# Minibinder substitutions against a Microbacterium TetR family transcriptional regulator

Target, a TetR family transcriptional regulator from Microbacterium: MASSSDALNAHTESRARIAAYLERPREATSGCRIGRLTADPFVAADEELSASVARYFLDLIGLVADVFEEQGLDGGVARDRATAAVAVIQGGYVLSRATGDEEMMRAAVRGFLGLVDAPQRPEGDS

Starting binder: MSRSEIVSRLKAKLKRKYLFLIRAATSSSGGDPEDIEDEIEEALEESEIVQRMEAEVEEEERRAAR

Modelled complex:
Amino acid sequence: MASSSDALNAHTESRARIAAYLERPREATSGCRIGRLTADPFVAADEELSASVARYFLDLIGLVADVFEEQGLDGGVARDRATAAVAVIQGGYVLSRATGDEEMMRAAVRGFLGLVDAPQRPEGDS
Amino acid sequence: MSRSEIVSRLKAKLKRKYLFLIRAATSSSGGDPEDIEDEIEEALEESEIVQRMEAEVEEEERRAAR
Repeated sequence: MASSSDALNAHTESRARIAAYLERPREATSGCRIGRLTADPFVAADEELSASVARYFLDLIGLVADVFEEQGLDGGVARDRATAAVAVIQGGYVLSRATGDEEMMRAAVRGFLGLVDAPQRPEGDS
Repeated sequence: MSRSEIVSRLKAKLKRKYLFLIRAATSSSGGDPEDIEDEIEEALEESEIVQRMEAEVEEEERRAAR
């Protein structure tokens, strides 16, 4: 189990870890095989298949959320951010396939990382 | 066999293949997001078979609708 000083090191490693995961080479113009099943009418009409695909995405989101929790994020924030990260990858697949341009995936990931790195604005005061 | 029964059998075959591939890949992951992502895409890399079955179902559905 991690100690308090390990939590600081884990935060630095967790951020690099997230970036490495999101920036992994992917065959983006081919599209995501499991992601395409979410739009397949055959899968959508079958409760068992839909549940199987949903289980995959929920498990993936959970694994990504675990990495964000190592950054010190609260579990709810970590899960929301993990959901956004996975959505960005799925959107990158959609855009890359539609345009034939793998840069769409890279731009989507860059945009997401830029947002999560941005300082939060204090609310309410000025 | 009717066209409707043919479509039903093709759908059953396609469903069993998808369930087998998705469940196998999901249960074998090593706890890293890269691993589960790679396992599912590798499992579905039999896309030639899946794409052929999808095309067969779509063609039979078009025929059944006439």

All structures and binding outcomes described here are computed predictions, not measurements.

## Helix 1 and its neighbours

The binder mutant Ile22→Asn/Asp38→Val is predicted to bind far more weakly than the starting design, which serves as the initial baseline. Ile22, in helix 1, lies against target Ile34 and Ser52, while Asp38, in helix 2, forms a salt bridge with target Arg24. The mutant gives up both a hydrophobic side chain and a charge, and has no reliable bound model to show which matters more.

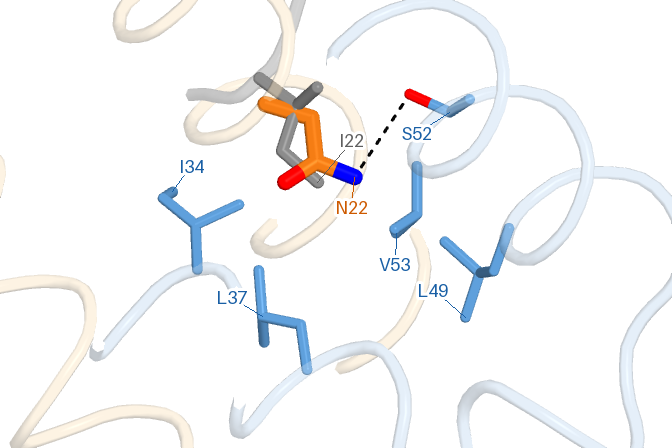
Ile22→Asn near target Ile34, Leu37 and Ser52, with the old side chain in gray, the new one in orange and target residues in blue. Here and below, any dashes link polar atoms that lie close in one sampled model; the text counts only contacts that most of the models share.

With Leu19→Phe/Ile22→Ala/Glu45→Asp, predicted affinity decreases sharply. In the baseline, Leu19 contacts target Glu48 and Leu49, and Glu45 only grazes target Arg33. The mutant cannot be placed with confidence. Shortening Ile22 may leave a gap, but the bulkier ring at position 19 could also interfere.

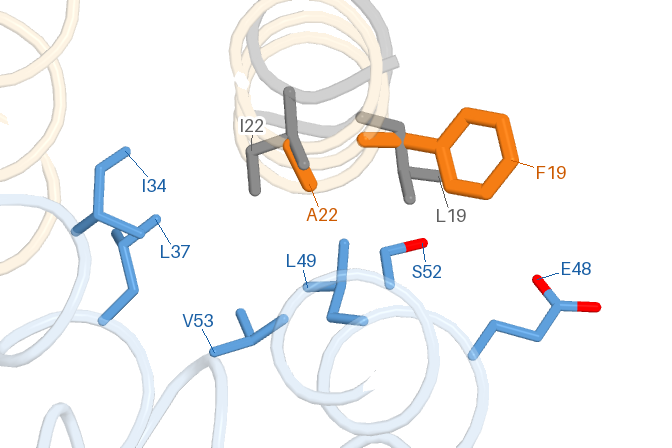
Ile22→Ala and Leu19→Phe with target Ile34, Glu48, Leu49 and Ser52.

Lys15→Ser is expected to be a much weaker binder. This helix 1 lysine rests against target Phe42 and Leu49 and forms salt bridges with target Asp46 and Glu48. Serine offers neither the length nor the charge, which probably explains why no convincing complex emerges.

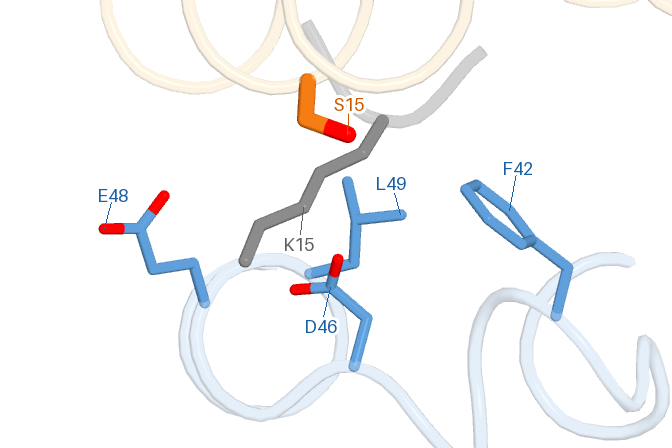
Lys15→Ser beside target Phe42, Asp46, Glu48 and Leu49.

Predicted affinity is far lower for Leu19→Arg/Ile22→Pro/Glu41→Gln, and its placement is uncertain. Glu41, in helix 2, originally forms a salt bridge with target Arg33 and hydrogen bonds to the backbone of target Arg33 and Ile34. Glutamine removes that charge, arginine replaces a hydrophobic contact residue, and proline may disrupt helix 1. Their effects cannot be separated.

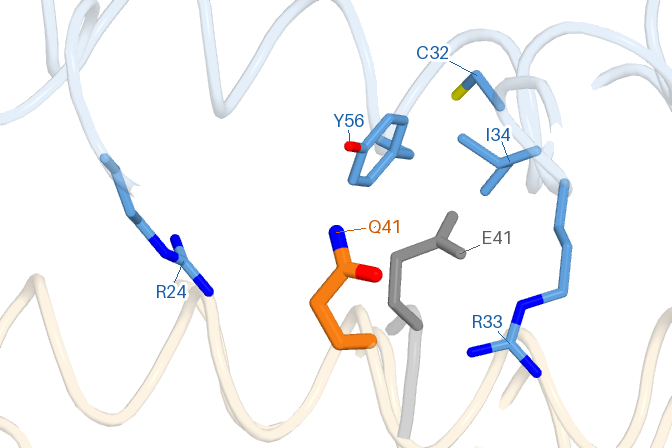
Glu41→Gln near target Cys32, Arg33 and Ile34.

For Tyr18→Arg, the predicted effect is negative. The helix 1 tyrosine sits against target Leu37, Phe42, Val43 and Leu49. Arginine keeps the Val43 and Leu49 contacts and adds a salt bridge to target Asp40 as the binder shifts. The new charge pair apparently fails to compensate for losing the ring from this hydrophobic patch.

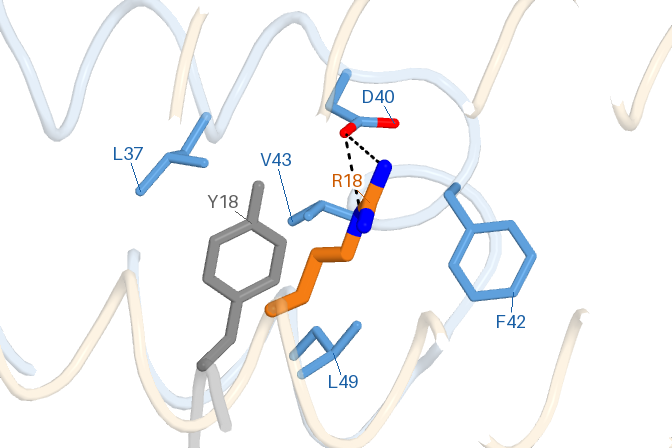
Tyr18→Arg among target Leu37, Asp40, Phe42, Val43 and Leu49.

## The connecting loop and helix 2

Asp32→Gly/Glu34→Asp/Ile40→Val produces a large decrease in predicted affinity. Loop residue Asp32 and helix 2 residue Glu34 both form salt bridges with target Arg17, and neither replacement does so. Asp34 also loses contact with target Tyr21, whereas Val40 retains both of isoleucine's partners, target Ile34 and Tyr56. The lost salt bridges are a plausible cause, although no substitution is isolated.

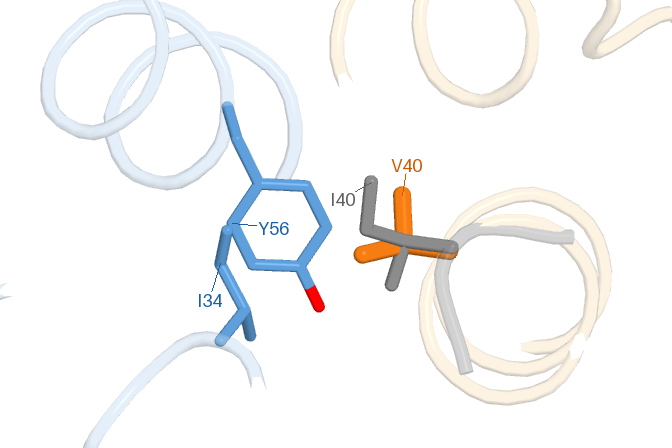
Ile40→Val against target Ile34 and Tyr56.

Leu44→Glu is predicted to bind more tightly. The helix 2 leucine contacts target Arg33 and Ile34, while glutamate pairs with target Arg36 and lies against target Leu37. The binder also repositions: Ile22 moves from target Ile34 to target Leu37, and binder Ala25 gains contact with target Tyr56. The gain may reflect this rearrangement as much as the salt bridge. This mutant becomes the baseline.

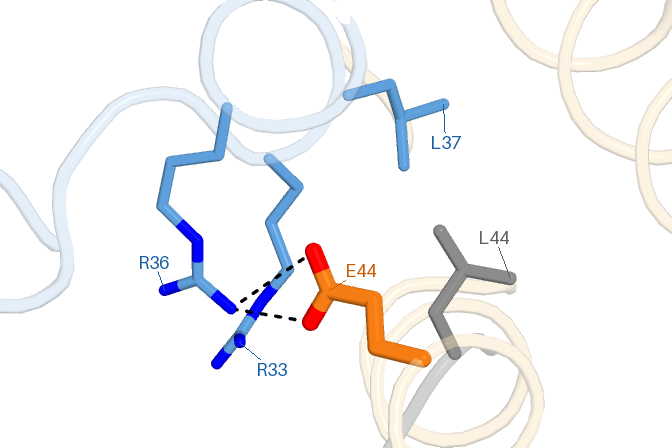
Leu44→Glu near target Arg33, Arg36 and Leu37, with the old binder laid onto the new pose.

## Along helix 1

Thr26→Arg leaves predicted affinity essentially unchanged and is not retained. Threonine contacts target Tyr56 and Asp59. Arginine keeps the Tyr56 contact and forms a salt bridge with Asp59, but it also approaches the positively charged target Arg55. The attraction and repulsion may cancel.

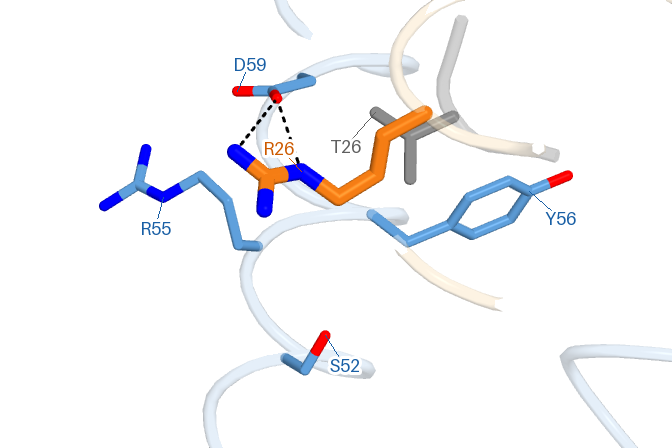
Thr26→Arg with target Arg55, Tyr56 and Asp59.

On the Glu44 baseline, Lys15→Ser lowers predicted affinity steeply. Lysine has the same four target partners as before, including Asp46 and Glu48, and the serine mutant again lacks a credible bound structure. The need for a long, positive side chain here appears to persist after the binder's repositioning.

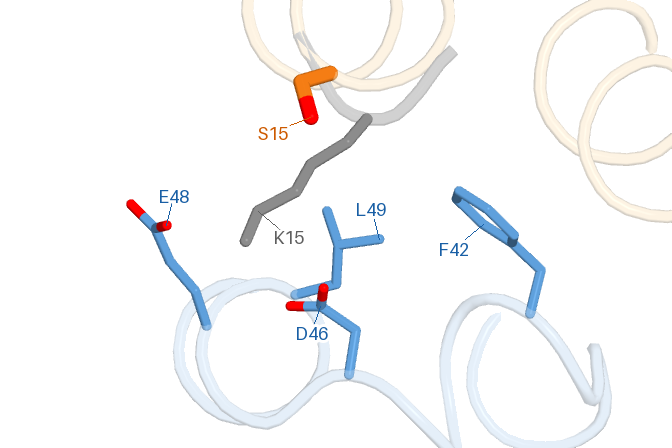
Lys15→Ser near target Phe42, Asp46, Glu48 and Leu49, with the mutant laid onto the earlier design's pose.

Ala25→Val/Thr26→Arg is expected to be a weaker binder. Valine keeps alanine's contacts with target Ile34 and Tyr56 and adds target Arg33, while Arg26 again pairs with target Asp59. Elsewhere, binder Ile22 loses target Val53 and binder Glu44 loses target Leu37. Because Thr26→Arg alone is neutral, valine is the likely cause, perhaps because its branched side chain crowds a close approach.

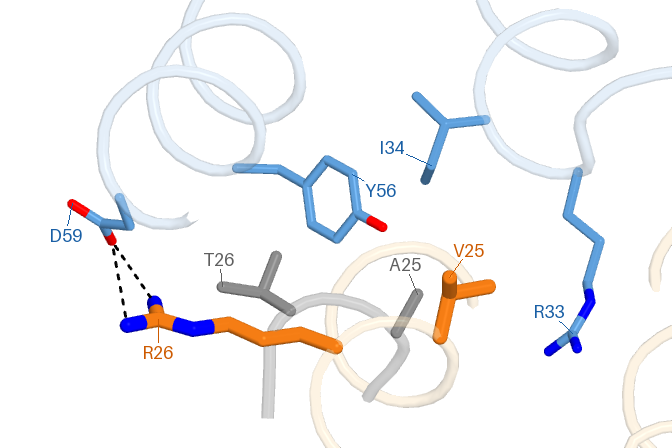
Thr26→Arg and Ala25→Val with target Arg33, Ile34, Tyr56 and Asp59.

The predicted effect of Ile22→Ser/Ile40→Glu is strongly negative. In this baseline, Ile22 contacts target Leu37, Ser52 and Val53, and Ile40, in helix 2, contacts target Arg33. Both become polar, and no dependable complex results. Every mutant that replaces Ile22 shows a large predicted loss, which suggests its hydrophobic bulk matters, although each carries other substitutions.

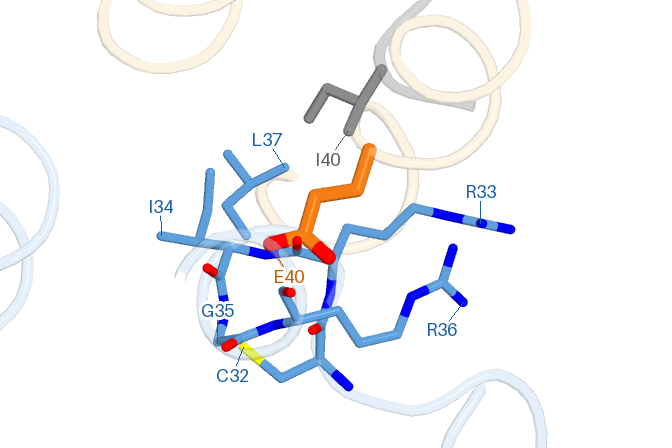
Ile40→Glu near target Arg33, Ile34, Arg36 and Leu37, with the mutant laid onto the earlier design's pose.

## The loop and its flanking helices

Predicted affinity increases with Gly31→Asn/Glu37→Leu/Gln51→Val. In helix 2, binder Leu37 keeps glutamate's contact with target Arg33 and adds the hydrophobic target Ile34. Val51 stays against target Phe42 but gives up glutamine's hydrogen bonds to target Asp40 and the Phe42 backbone. In the loop, position 31 loses its backbone hydrogen bond to target Tyr56, and binder Asp32 forms one to that tyrosine instead. Better hydrophobic packing may underlie the gain, but no single substitution can be credited. All three enter the baseline.

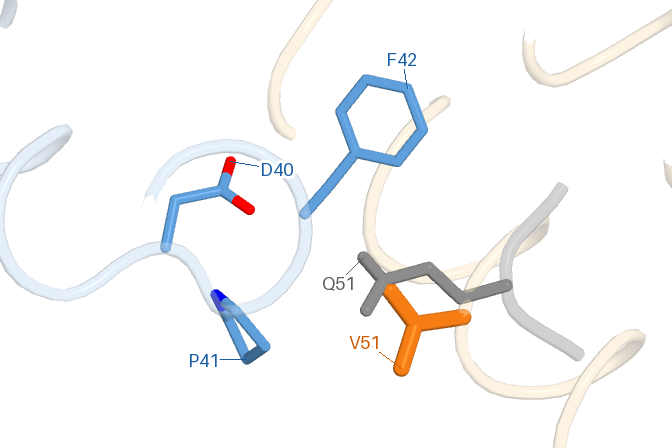
Gln51→Val beside target Asp40, Pro41 and Phe42.

Ala25→Leu/Glu34→Tyr is predicted to bind much more weakly. Leu25 contacts target Arg33 and Ile34 in place of alanine's partner, target Tyr56. Tyr34 loses glutamate's salt bridge to Arg33 and finds no stable partner. Binder Ile22 again loses target Val53, as it does in the Val25 mutant. This suggests that position 25 has little spare room, though the tyrosine may contribute.

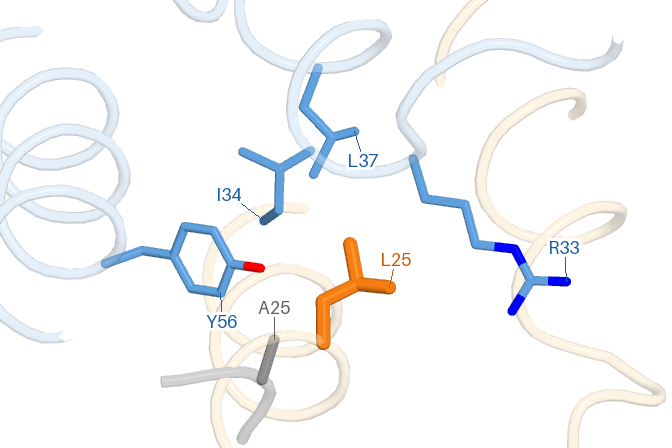
Ala25→Leu among target Arg33, Ile34, Leu37 and Tyr56.

For Ser27→Glu/Ser29→Gly, predicted affinity is higher, and the pair is carried into the baseline. Position 27, in helix 1, makes no consistent target contact with either side chain, and loop position 29 only brushes target Leu63 in both designs. The contacts do not explain the gain. Glycine could ease the turn between the helices, but that is conjecture.

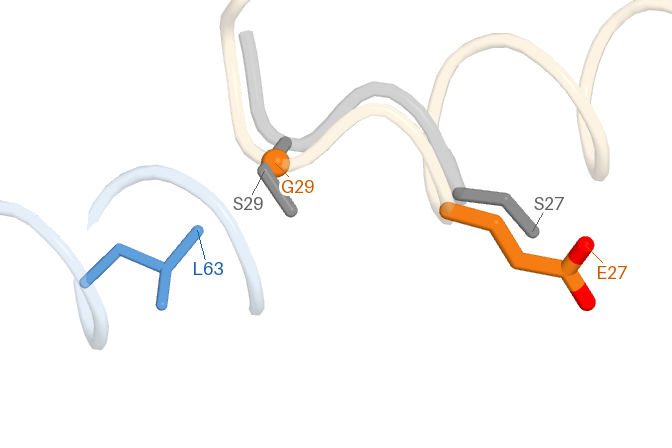
Ser29→Gly and Ser27→Glu, shown with target Leu63.

Glu34→Leu has little effect on predicted affinity, so the baseline stands. Glutamate forms a salt bridge with target Arg33 but lies near the like-charged target Glu27. Leucine makes only marginal contact with either, and binder Glu41 gains a salt bridge to Arg33. Losing an attraction along with a repulsion, while a neighbour takes over the pairing, may account for the even result.

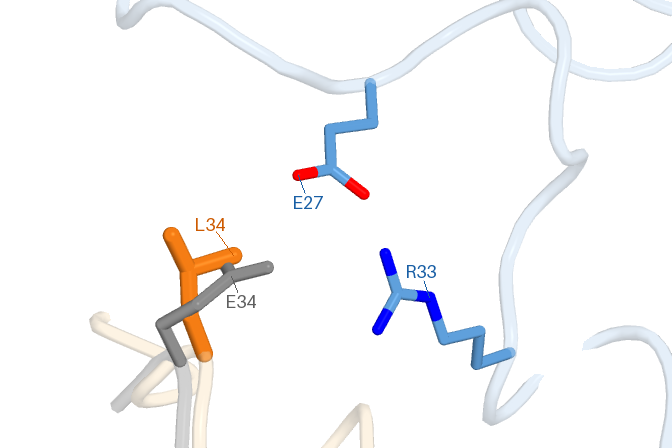
Glu34→Leu near target Glu27 and Arg33.

The predicted effect of Asp32→Val is neutral, and aspartate is kept. In the baseline, this loop residue both rests against target Tyr56 and hydrogen bonds to it. Valine preserves only the packing, which suggests that the hydrogen bond is dispensable in this design.

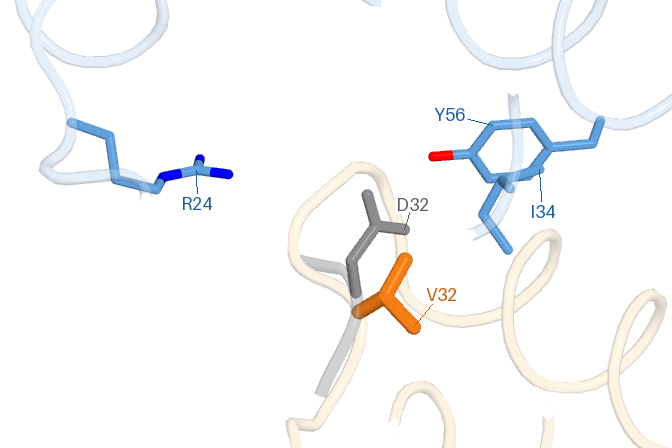
Asp32→Val with target Arg24, Ile34 and Tyr56.

## Helix 2 and the adjoining loop

Leu37→His/Glu41→Gly decreases predicted affinity. Histidine keeps binder Leu37's contact with target Arg33 but loses target Ile34. Glycine removes Glu41's salt bridge to target Arg36 and its packing against Arg33, and may also destabilize the helix. Binder Asp32 loses target Tyr56 as well. Either substitution could be responsible.

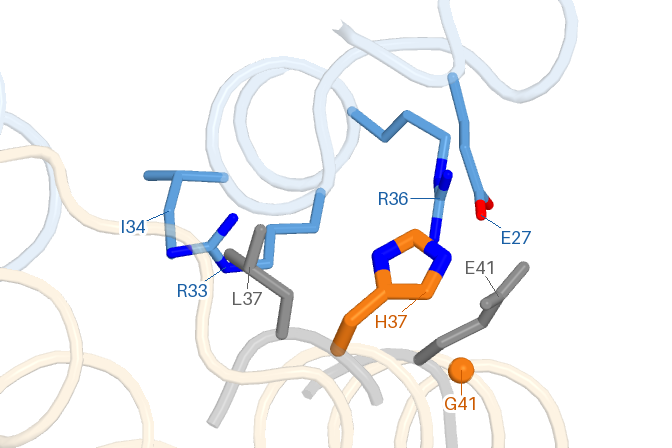
Leu37→His and Glu41→Gly near target Arg33, Ile34 and Arg36.

Gly30→Trp/Ser47→Tyr is expected to be a far weaker binder. Tryptophan retains the loop's backbone hydrogen bond to target Arg24 and adds contacts with target Tyr56, Asp59, Leu60 and Leu63. In helix 2, Tyr47 exchanges serine's hydrogen bond to target Asp40 for contact with target Phe42. The binder shifts, and its Thr26 loses Tyr56 and Asp59. One or both large rings probably displace existing interactions that are worth more than the new ones.

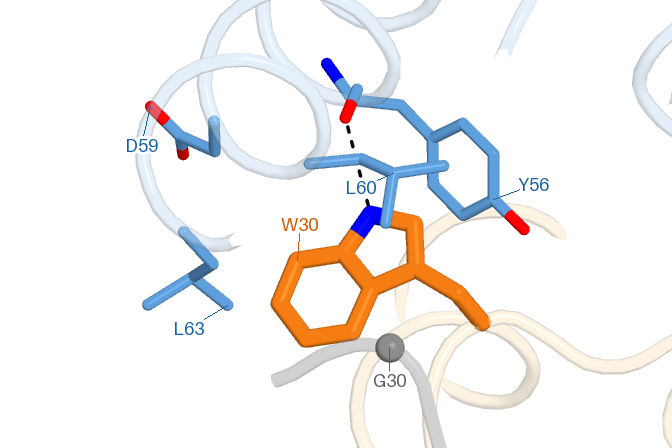
Gly30→Trp against target Tyr56, Asp59, Leu60 and Leu63.

With Glu44→Leu, which restores the starting residue, predicted affinity is about the same, and glutamate stays. Leucine loses the salt bridge to target Arg36 but still contacts Arg36 and target Leu37, and it adds target Asp40. Binder Glu41 also gains a salt bridge to target Arg33. Glutamate's earlier advantage therefore seems to depend on the surrounding design, and packing may suffice here.

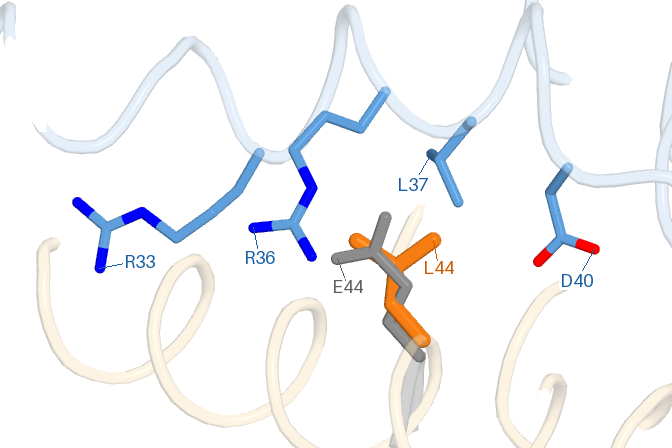
Glu44→Leu with target Arg33, Arg36, Leu37 and Asp40.

## The complete interface

The best design carries Ser27→Glu/Ser29→Gly/Gly31→Asn/Glu37→Leu/Leu44→Glu/Gln51→Val. It is predicted to bind far more tightly than the starting design, and its interface is modelled with confidence.

Final binder: MSRSEIVSRLKAKLKRKYLFLIRAATESGGNDPEDILDEIEEAEEESEIVVRMEAEVEEEERRAAR

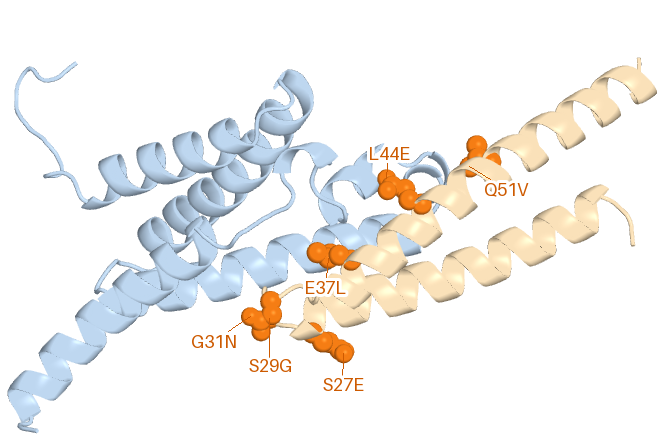
The whole final complex, with the target in pale blue, the binder in pale orange and the side chains that differ from the start as orange spheres.

The predictions favor a binder whose first helix covers the hydrophobic surface formed by target Leu37, Phe42, Val43, Leu49 and Val53. The clearest evidence supports a long, positive side chain at binder position 15, reaching target Asp46 and Glu48, and tyrosine over arginine at position 18. Evidence from combined substitutions also favors hydrophobic Ile22 and a small residue at position 25, next to target Tyr56.

On helix 2, the favored design places binder Leu37 against target Ile34 and Val51 against target Phe42, with acidic residues at positions 38 and 41 facing target Arg33 and Arg36. These residues are not tested singly. Individual polar contacts can be replaceable: in the final design, position 32 tolerates valine, and positions 34 and 44 each tolerate leucine.

The predictions argue against shortening Lys15, making position 22 small or polar, enlarging Ala25, and placing large aromatic rings at positions 30 and 47 together. An added salt bridge or extra contact is not enough in itself to raise predicted affinity, particularly when it disturbs the packing of helix 1.